Scientist: The surface this minibinder covers is mostly helical, a stretch of leucines, methionines and aromatic rings mixed with polar and charged side chains. It belongs to a DUF4142 domain-containing protein from Alphaproteobacteria.

The target is: MKHATVAAAFFGAMILLAGCGQGKVEGKDISASSSAKDIGKAYVAELTRIADALETVEDEASARAAAADIRKAADGLKNMEEELGGEISGIKAMQIFGSNYQQLADAQLRMMTALTQLQAEHPELMEIIGEETDRLGQ

The 80-residue starting binder is: NKNKKRLKILEKARSINVRAYENGPDKETFFETVDEFKDVFDEVKKKKDDDDEDKFIASLLKLLYKLFIPFGAAKIEKNN

A model of the two together, with the target as the first chain:
């Protein structure tokens, strides 16, 4: 893997952060001390990851690949819930929302549109995604 | 059939999500949004014989529903 070795050197720090998968999982870096802006950006990033993944699905192979990305996003979102649960005041929550409102709205709409379209046009691929996501979460 | 039911649930959830962002951000809107998602979530969890195939949709809806928790008081009530 000579070319991968050179790429690994270039992406070394990012690859170490992404030891649970490819690229950075933004939600995994969030803690209660994180700024409202960074927390909101992490939510947008993980929702965008789900939307991007769903939009690539056209066959069984891409469905399984999408499931892996959805699993990463779900793990990042779960880490944020665990790190931020019970400790975020309503004021900080509104700061998170206010700093990223349009981006959050757009990411969630994109994700829901992709889910709905995929279920309508390829229900069998949605089954594969669901089964593989569940398998990966065990 | 299962495909038709799942599609109807996803379309309803999408509509709820869109309206939440159009009407918010405020506490009353987000409480109403959480309640609307709970109704959808209960419909997904309504059991007959085989519940395992709906776990994926339930998990996705739970993620959507929880995204409103950081933005309102519903999170405090859920943690108790």
């Amino acid at each position: 893997m000579k070319h991968a070795t050179v790429a690994a050197a270039f992406f070394g720090a990012m690859i170490l952060l992404a030891g649970c998968g490819q690229g950075k999982v933004e939600g995994k870096d969030i803690s209660a001390s994180s700024s409202a802006k960074d927390i909101g950006k992490a939510y947008v990033a993980e929702l965008t990851r789900i939307a991007d993944a769903l939009e690539t699905v056209e066959d069984e192979a891409s469905a399984r690949a999408a499931a892996a990305d959805i699993r990463k996003a779900a793990d990042g979102l779960k880490n944020m819930e665990e790190e931020l649960g019970g400790e975020i005041s309503g004021i900080k929550a509104m700061q998170i929302f206010g700093s990223n409102y349009q981006q959050l709205a757009d990411a969630q709409l994109r994700m829901m549109t992709a889910l709905t379209q995929l279920q309508a046009e390829h229900p069998e691929l949605m089954e594969i995604i669901g089964e593989e996501t569940d398998r990966l979460g065990q | 059939n299962k495909n038709k039911k799942r599609l109807k649930i996803l379309e309803k959830a999408r509509s709820i999500n869109v309206r939440a962002y159009e009407n918010g951000p405020d506490k009353e809107t987000f409480f109403e949004t959480v309640d609307e998602f709970k109704d959808v979530f209960d419909e997904v969890k309504k059991k007959k014989d085989d519940d395992d195939e709906d776990k994926f949709i339930a998990s996705l809806l739970k993620l959507l529903y929880k995204l409103f928790i950081p933005f309102g008081a519903a999170k405090i009530e859920k943690n108790n």

How are its mutants judged?

Colleague: All structures and effects on binding here are computed, with nothing measured. Each mutant is built on and compared with the template, the best design so far. Substitutions are always in the binder.

Scientist: What does N17Q+F30L do, in helices 1 and 2?

Colleague: It is predicted to diminish binding. Q17 adds a hydrogen bond to target Q108, but L30 loses the phenylalanine's packing against target F97, which may outweigh that gain.

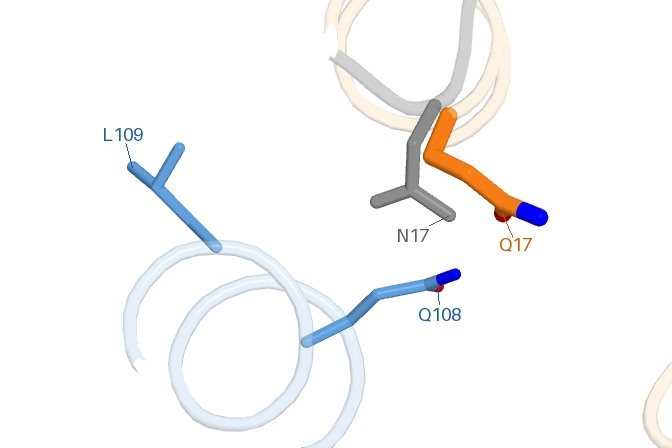
N17Q beside target Q108 and L109, with the old side chain gray, the new one orange and target residues blue. These views use one predicted model apiece and draw its polar contacts as dashes; the text follows the consensus of the predictions, so the two can differ.

Scientist: And K27E+K66E, in helices 2 and 3?

Colleague: The calculation disfavors it. E27 reaches target M94, but position 66 trades a salt bridge with target E81 for a like-charge encounter, a probable source of repulsion.

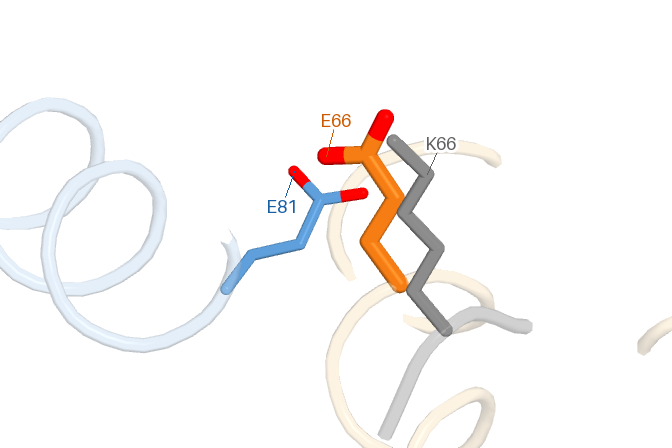
K66E beside target E81.

Scientist: What about reversing charges in helices 1 and 3 with R14E+E53R?

Colleague: That is predicted to destabilize the complex greatly. E14 keeps arginine's contacts with target M112 and T113, while R53 gains a salt bridge to target E127 as binder K2 loses one. Binder D52 now lies against target E131, so repulsion may contribute.

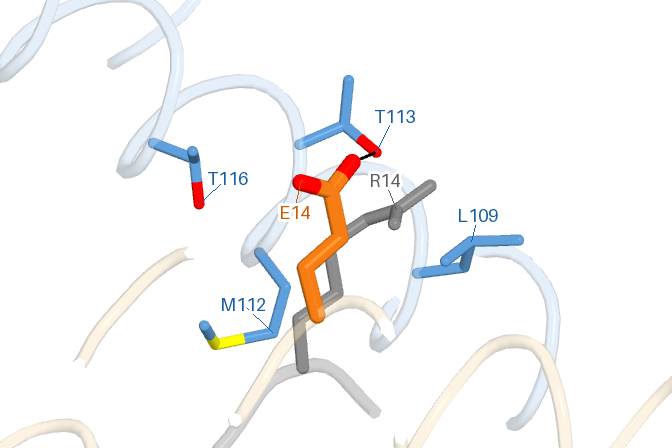
R14E with target L109, M112, T113 and T116.

Scientist: Suppose the pair is D52A+E53R, both in helix 3?

Colleague: This is expected to enhance affinity, and it becomes the template. The binder shifts, and two previously unengaged positions make contact: A52 with target G130 and E131, R53 with target M126 and E127. Removing negative charges plausibly suits this acidic patch.

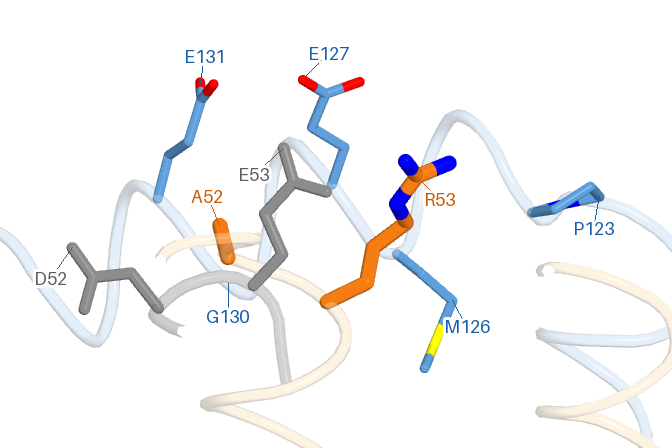
D52A+E53R near target M126, E127, G130 and E131, with the old binder laid onto the new pose.

Scientist: How does L7I+A52L compare?

Colleague: Predicted binding diminishes. In helix 1, I7 keeps target A120 but loses Q119, while the bulkier L52 finds no partners beyond those alanine has.

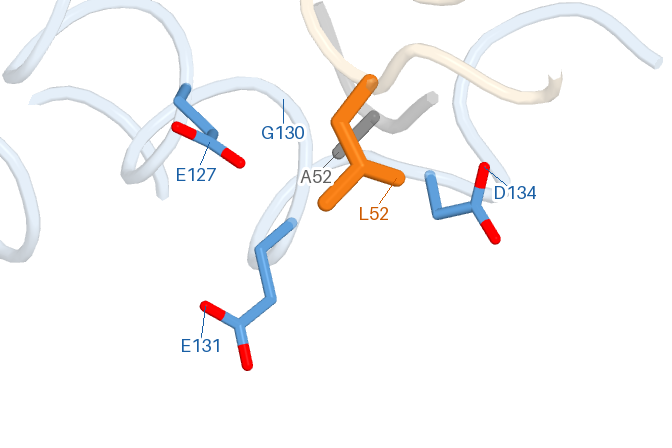
A52L with target E127, G130, E131 and D134.

Scientist: And E11D+L63F?

Colleague: It is expected to reduce affinity. Either acid at 11 only grazes target T116. In helix 3, F63 keeps target L77 but exchanges L47 for A74, and binder L67 also loses target L47, suggesting that the ring disturbs nearby packing.

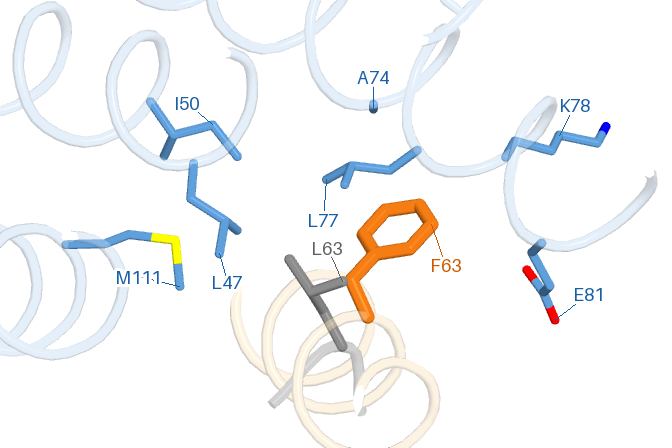
L63F among target L47, A74 and L77.

Scientist: What happens with E22F+F56Y?

Colleague: The calculation strongly disfavors it, and cannot place the binder reliably. In the template, E22 only brushes target L109, whereas F56 nestles among target L54, I70, L115, M126 and I129. A hydroxyl may be costly in that greasy pocket, though E22F could share the blame.

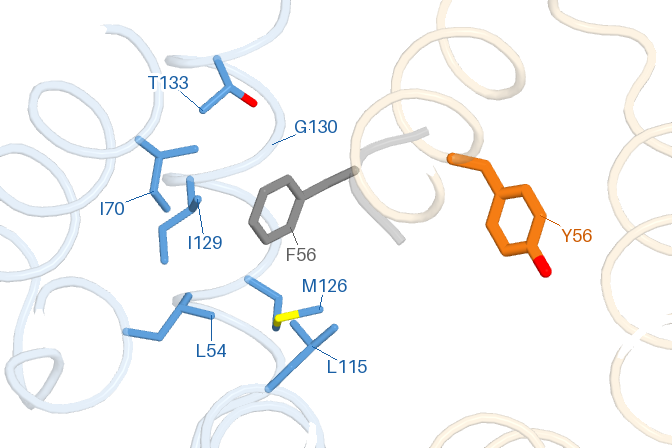
F56Y laid onto the earlier pose, among target L54, I70, L115, M126 and I129.

Scientist: How about N17L+D35K?

Colleague: This mutant is predicted to boost binding and becomes the template. L17 rests against target Q108, L109 and M112, which asparagine only skims. Position 35 in helix 2 has no steady contact either way, so the added nonpolar packing is the likelier cause.

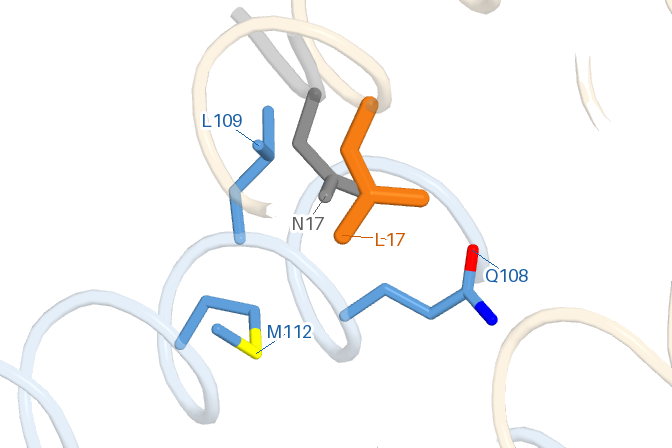
N17L with target Q108, L109 and M112.

Scientist: What comes of L64W+K66R, in helix 3?

Colleague: A large destabilization of the complex is predicted. W64 keeps target Q108 and M111 but loses M112, and R66 retains the salt bridge to target E81 without lysine's packing. Tryptophan may be too large here.

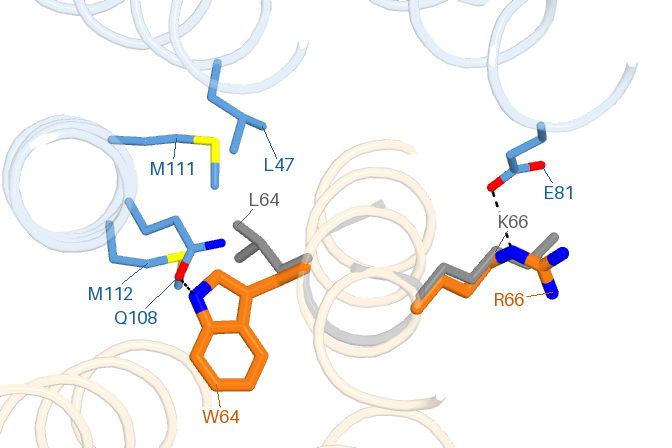
L64W+K66R near target E81, Q108, M111 and M112.

Scientist: And E22A+L64Q?

Colleague: Expected affinity is about the same, so the template stays. A22 gives up only a glancing contact with target Y101. Q64 loses target M112 too, but hydrogen bonds to target Q108 may compensate.

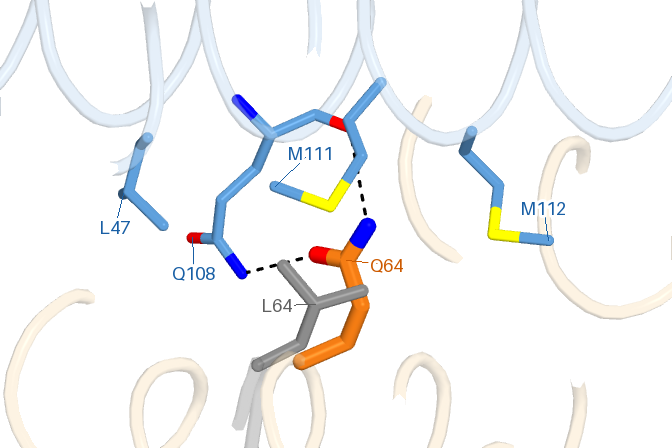
L64Q with target Q108, M111 and M112.

Scientist: What about Y21K+P25D, in helix 1 and the following loop?

Colleague: It is predicted to stabilize the complex, and it is the new template. Y21's contacts with target F97, Y101, L104 and Q108 go, as does P25's with Y101. K21 stays against target A105 and forms a salt bridge with D106, while binder L63, P70 and F71 gain packing. Together these gains apparently outweigh the losses.

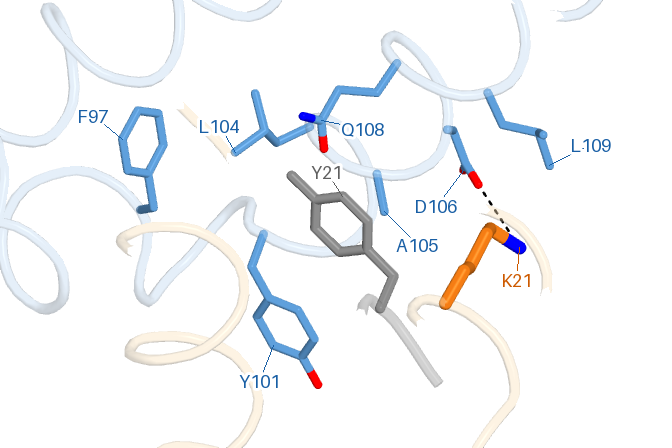
Y21K near target F97, Y101, A105, D106 and Q108.

Scientist: How does L64F+K78I fare?

Colleague: It is disfavored by the calculation. F64 loses target Q108, and position 78, near the end of helix 3, moves from target Y101 to M94. Binder P70 and A74 also lose target F97, hinting that the helix sits less snugly.

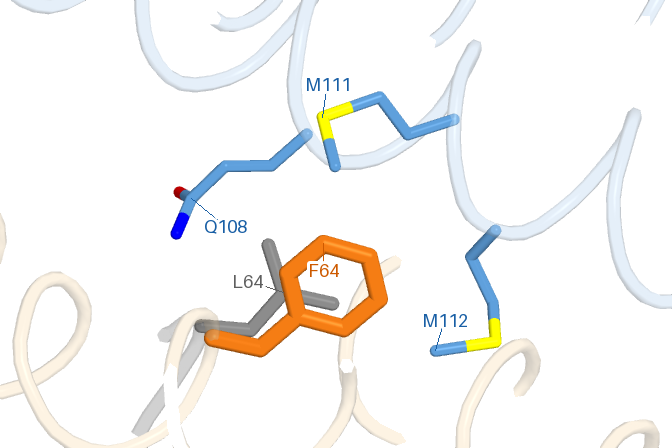
L64F with target Q108, M111 and M112.

Scientist: And L60D+K75R, also in helix 3?

Colleague: Predicted binding hardly changes, and the template stays. D60 keeps target M111 and L115 but loses I50, while R75 lies against target Y101 as lysine does. The contacts don't explain why a charge is tolerated among such nonpolar neighbors.

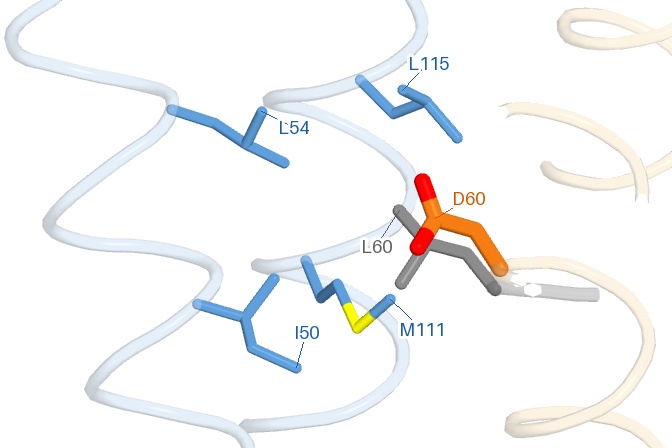
L60D among target I50, L54, M111 and L115.

Scientist: What does R53F+L67V give?

Colleague: Affinity is expected to fall sharply. F53 loses target E127, which now has binder D51's like charge nearby, although binder R6 gains a salt bridge to it. The shorter V67 keeps target Y43 but trades L47 for F97 and L104. Either substitution could be responsible.

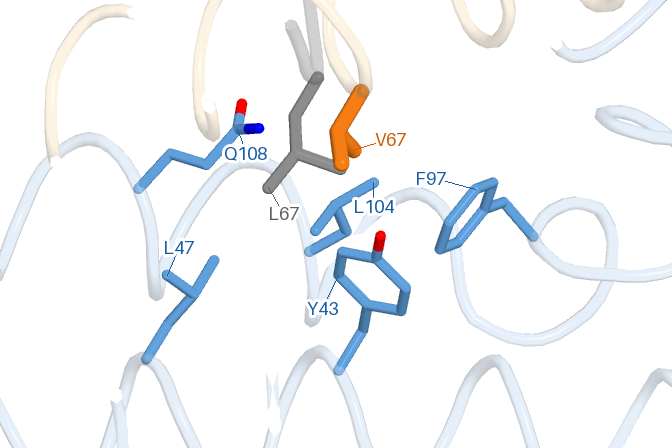
L67V with target Y43, L47, F97 and L104.

Scientist: Further along that helix, F68L+P70I?

Colleague: The calculation has no clear preference, so neither carries forward. L68 meets target Q108 more fully than phenylalanine, while I70 keeps target A93 and F97 but loses I88, perhaps an even trade.

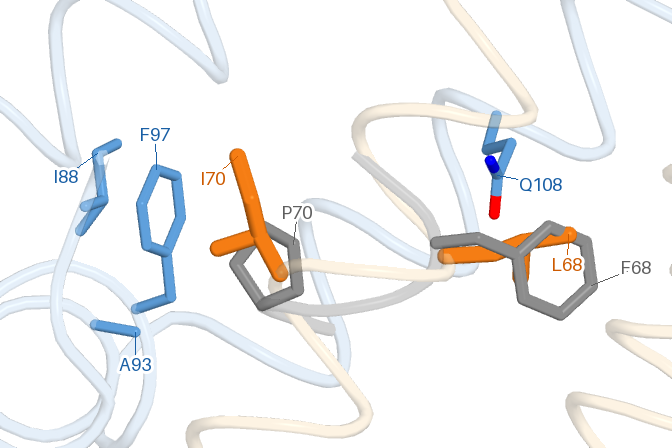
F68L+P70I near target I88, A93, F97 and Q108.

Scientist: And R14E+P70I?

Colleague: Predicted stability is essentially unchanged, leaving the template in place. E14 loses target L109 but keeps M112 and the hydrogen bond to T113, and I70 loses target A93. This suggests that the R14E+E53R penalty depends on context.

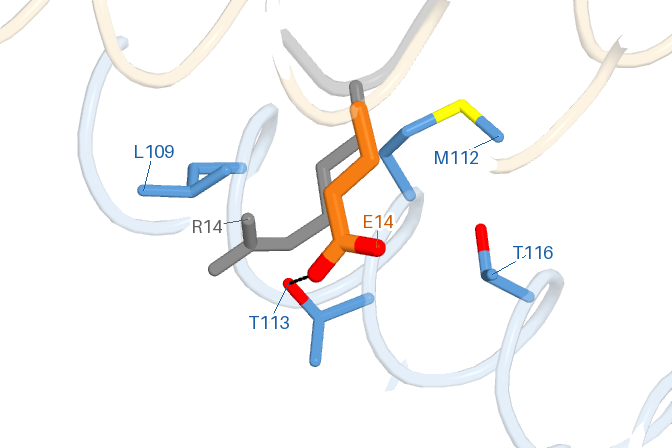
R14E beside target L109, M112, T113 and T116.

Scientist: What about L10T+R53M?

Colleague: It is predicted to diminish binding. In helix 1, the smaller T10 keeps target L115 and T116 but loses M112 and Q119, and binder N3 loses its hydrogen bonds to target Q119. M53 preserves arginine's packing without its positive charge beside target E127. Both changes may matter.

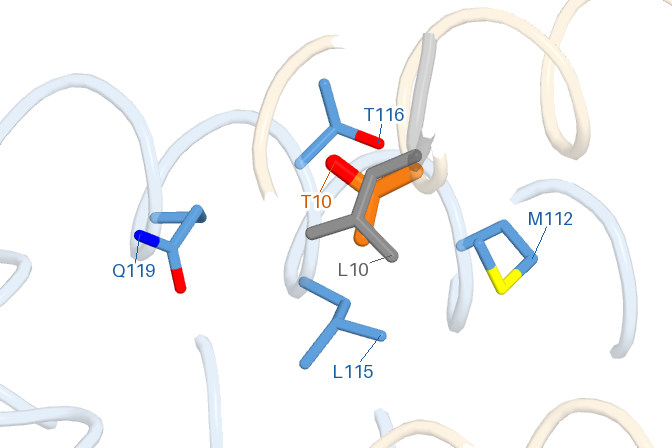
L10T with target M112, L115, T116 and Q119.

Scientist: Which design comes out best overall?

Colleague: The one carrying N17L+Y21K+P25D+D35K+D52A+E53R. The calculation strongly favors it over the start and models its interface confidently.

Its sequence is: NKNKKRLKILEKARSILVRAKENGDDKETFFETVKEFKDVFDEVKKKKDDDARDKFIASLLKLLYKLFIPFGAAKIEKNN

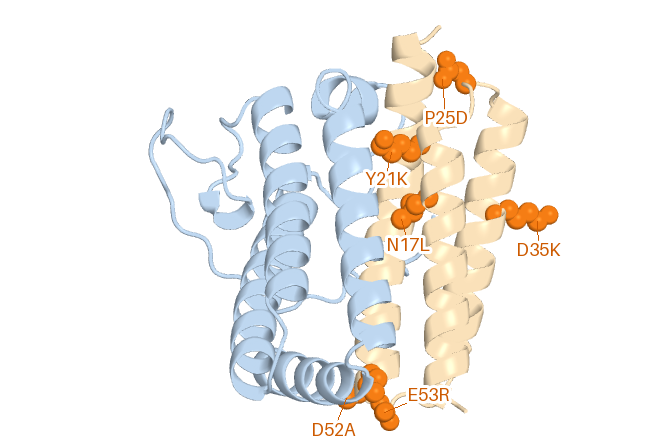
The final complex, with the target pale blue, the binder pale orange and side chains that differ from the start as orange spheres.

Scientist: So what does this target want from a binder?

Colleague: The predictions favor nonpolar packing from two helices, though paired substitutions leave each position's role an inference. In helix 1, binder L7, L10 and L17 follow the target helix from Q108 to A120, with K21 opposite target D106. In helix 3, binder F56 fills a hydrophobic pocket, L63 and L67 cover target L47, and K66 pairs with target E81. Small A52 and positive R53 suit the patch around target E127 and E131.

The calculation tolerates glutamine in place of L64, aspartate at 60 and isoleucine at 70. It argues against acids facing target E81 or E131, aromatic rings at binder 63 or 64, tyrosine at 56, and shorter side chains at 10 or 67.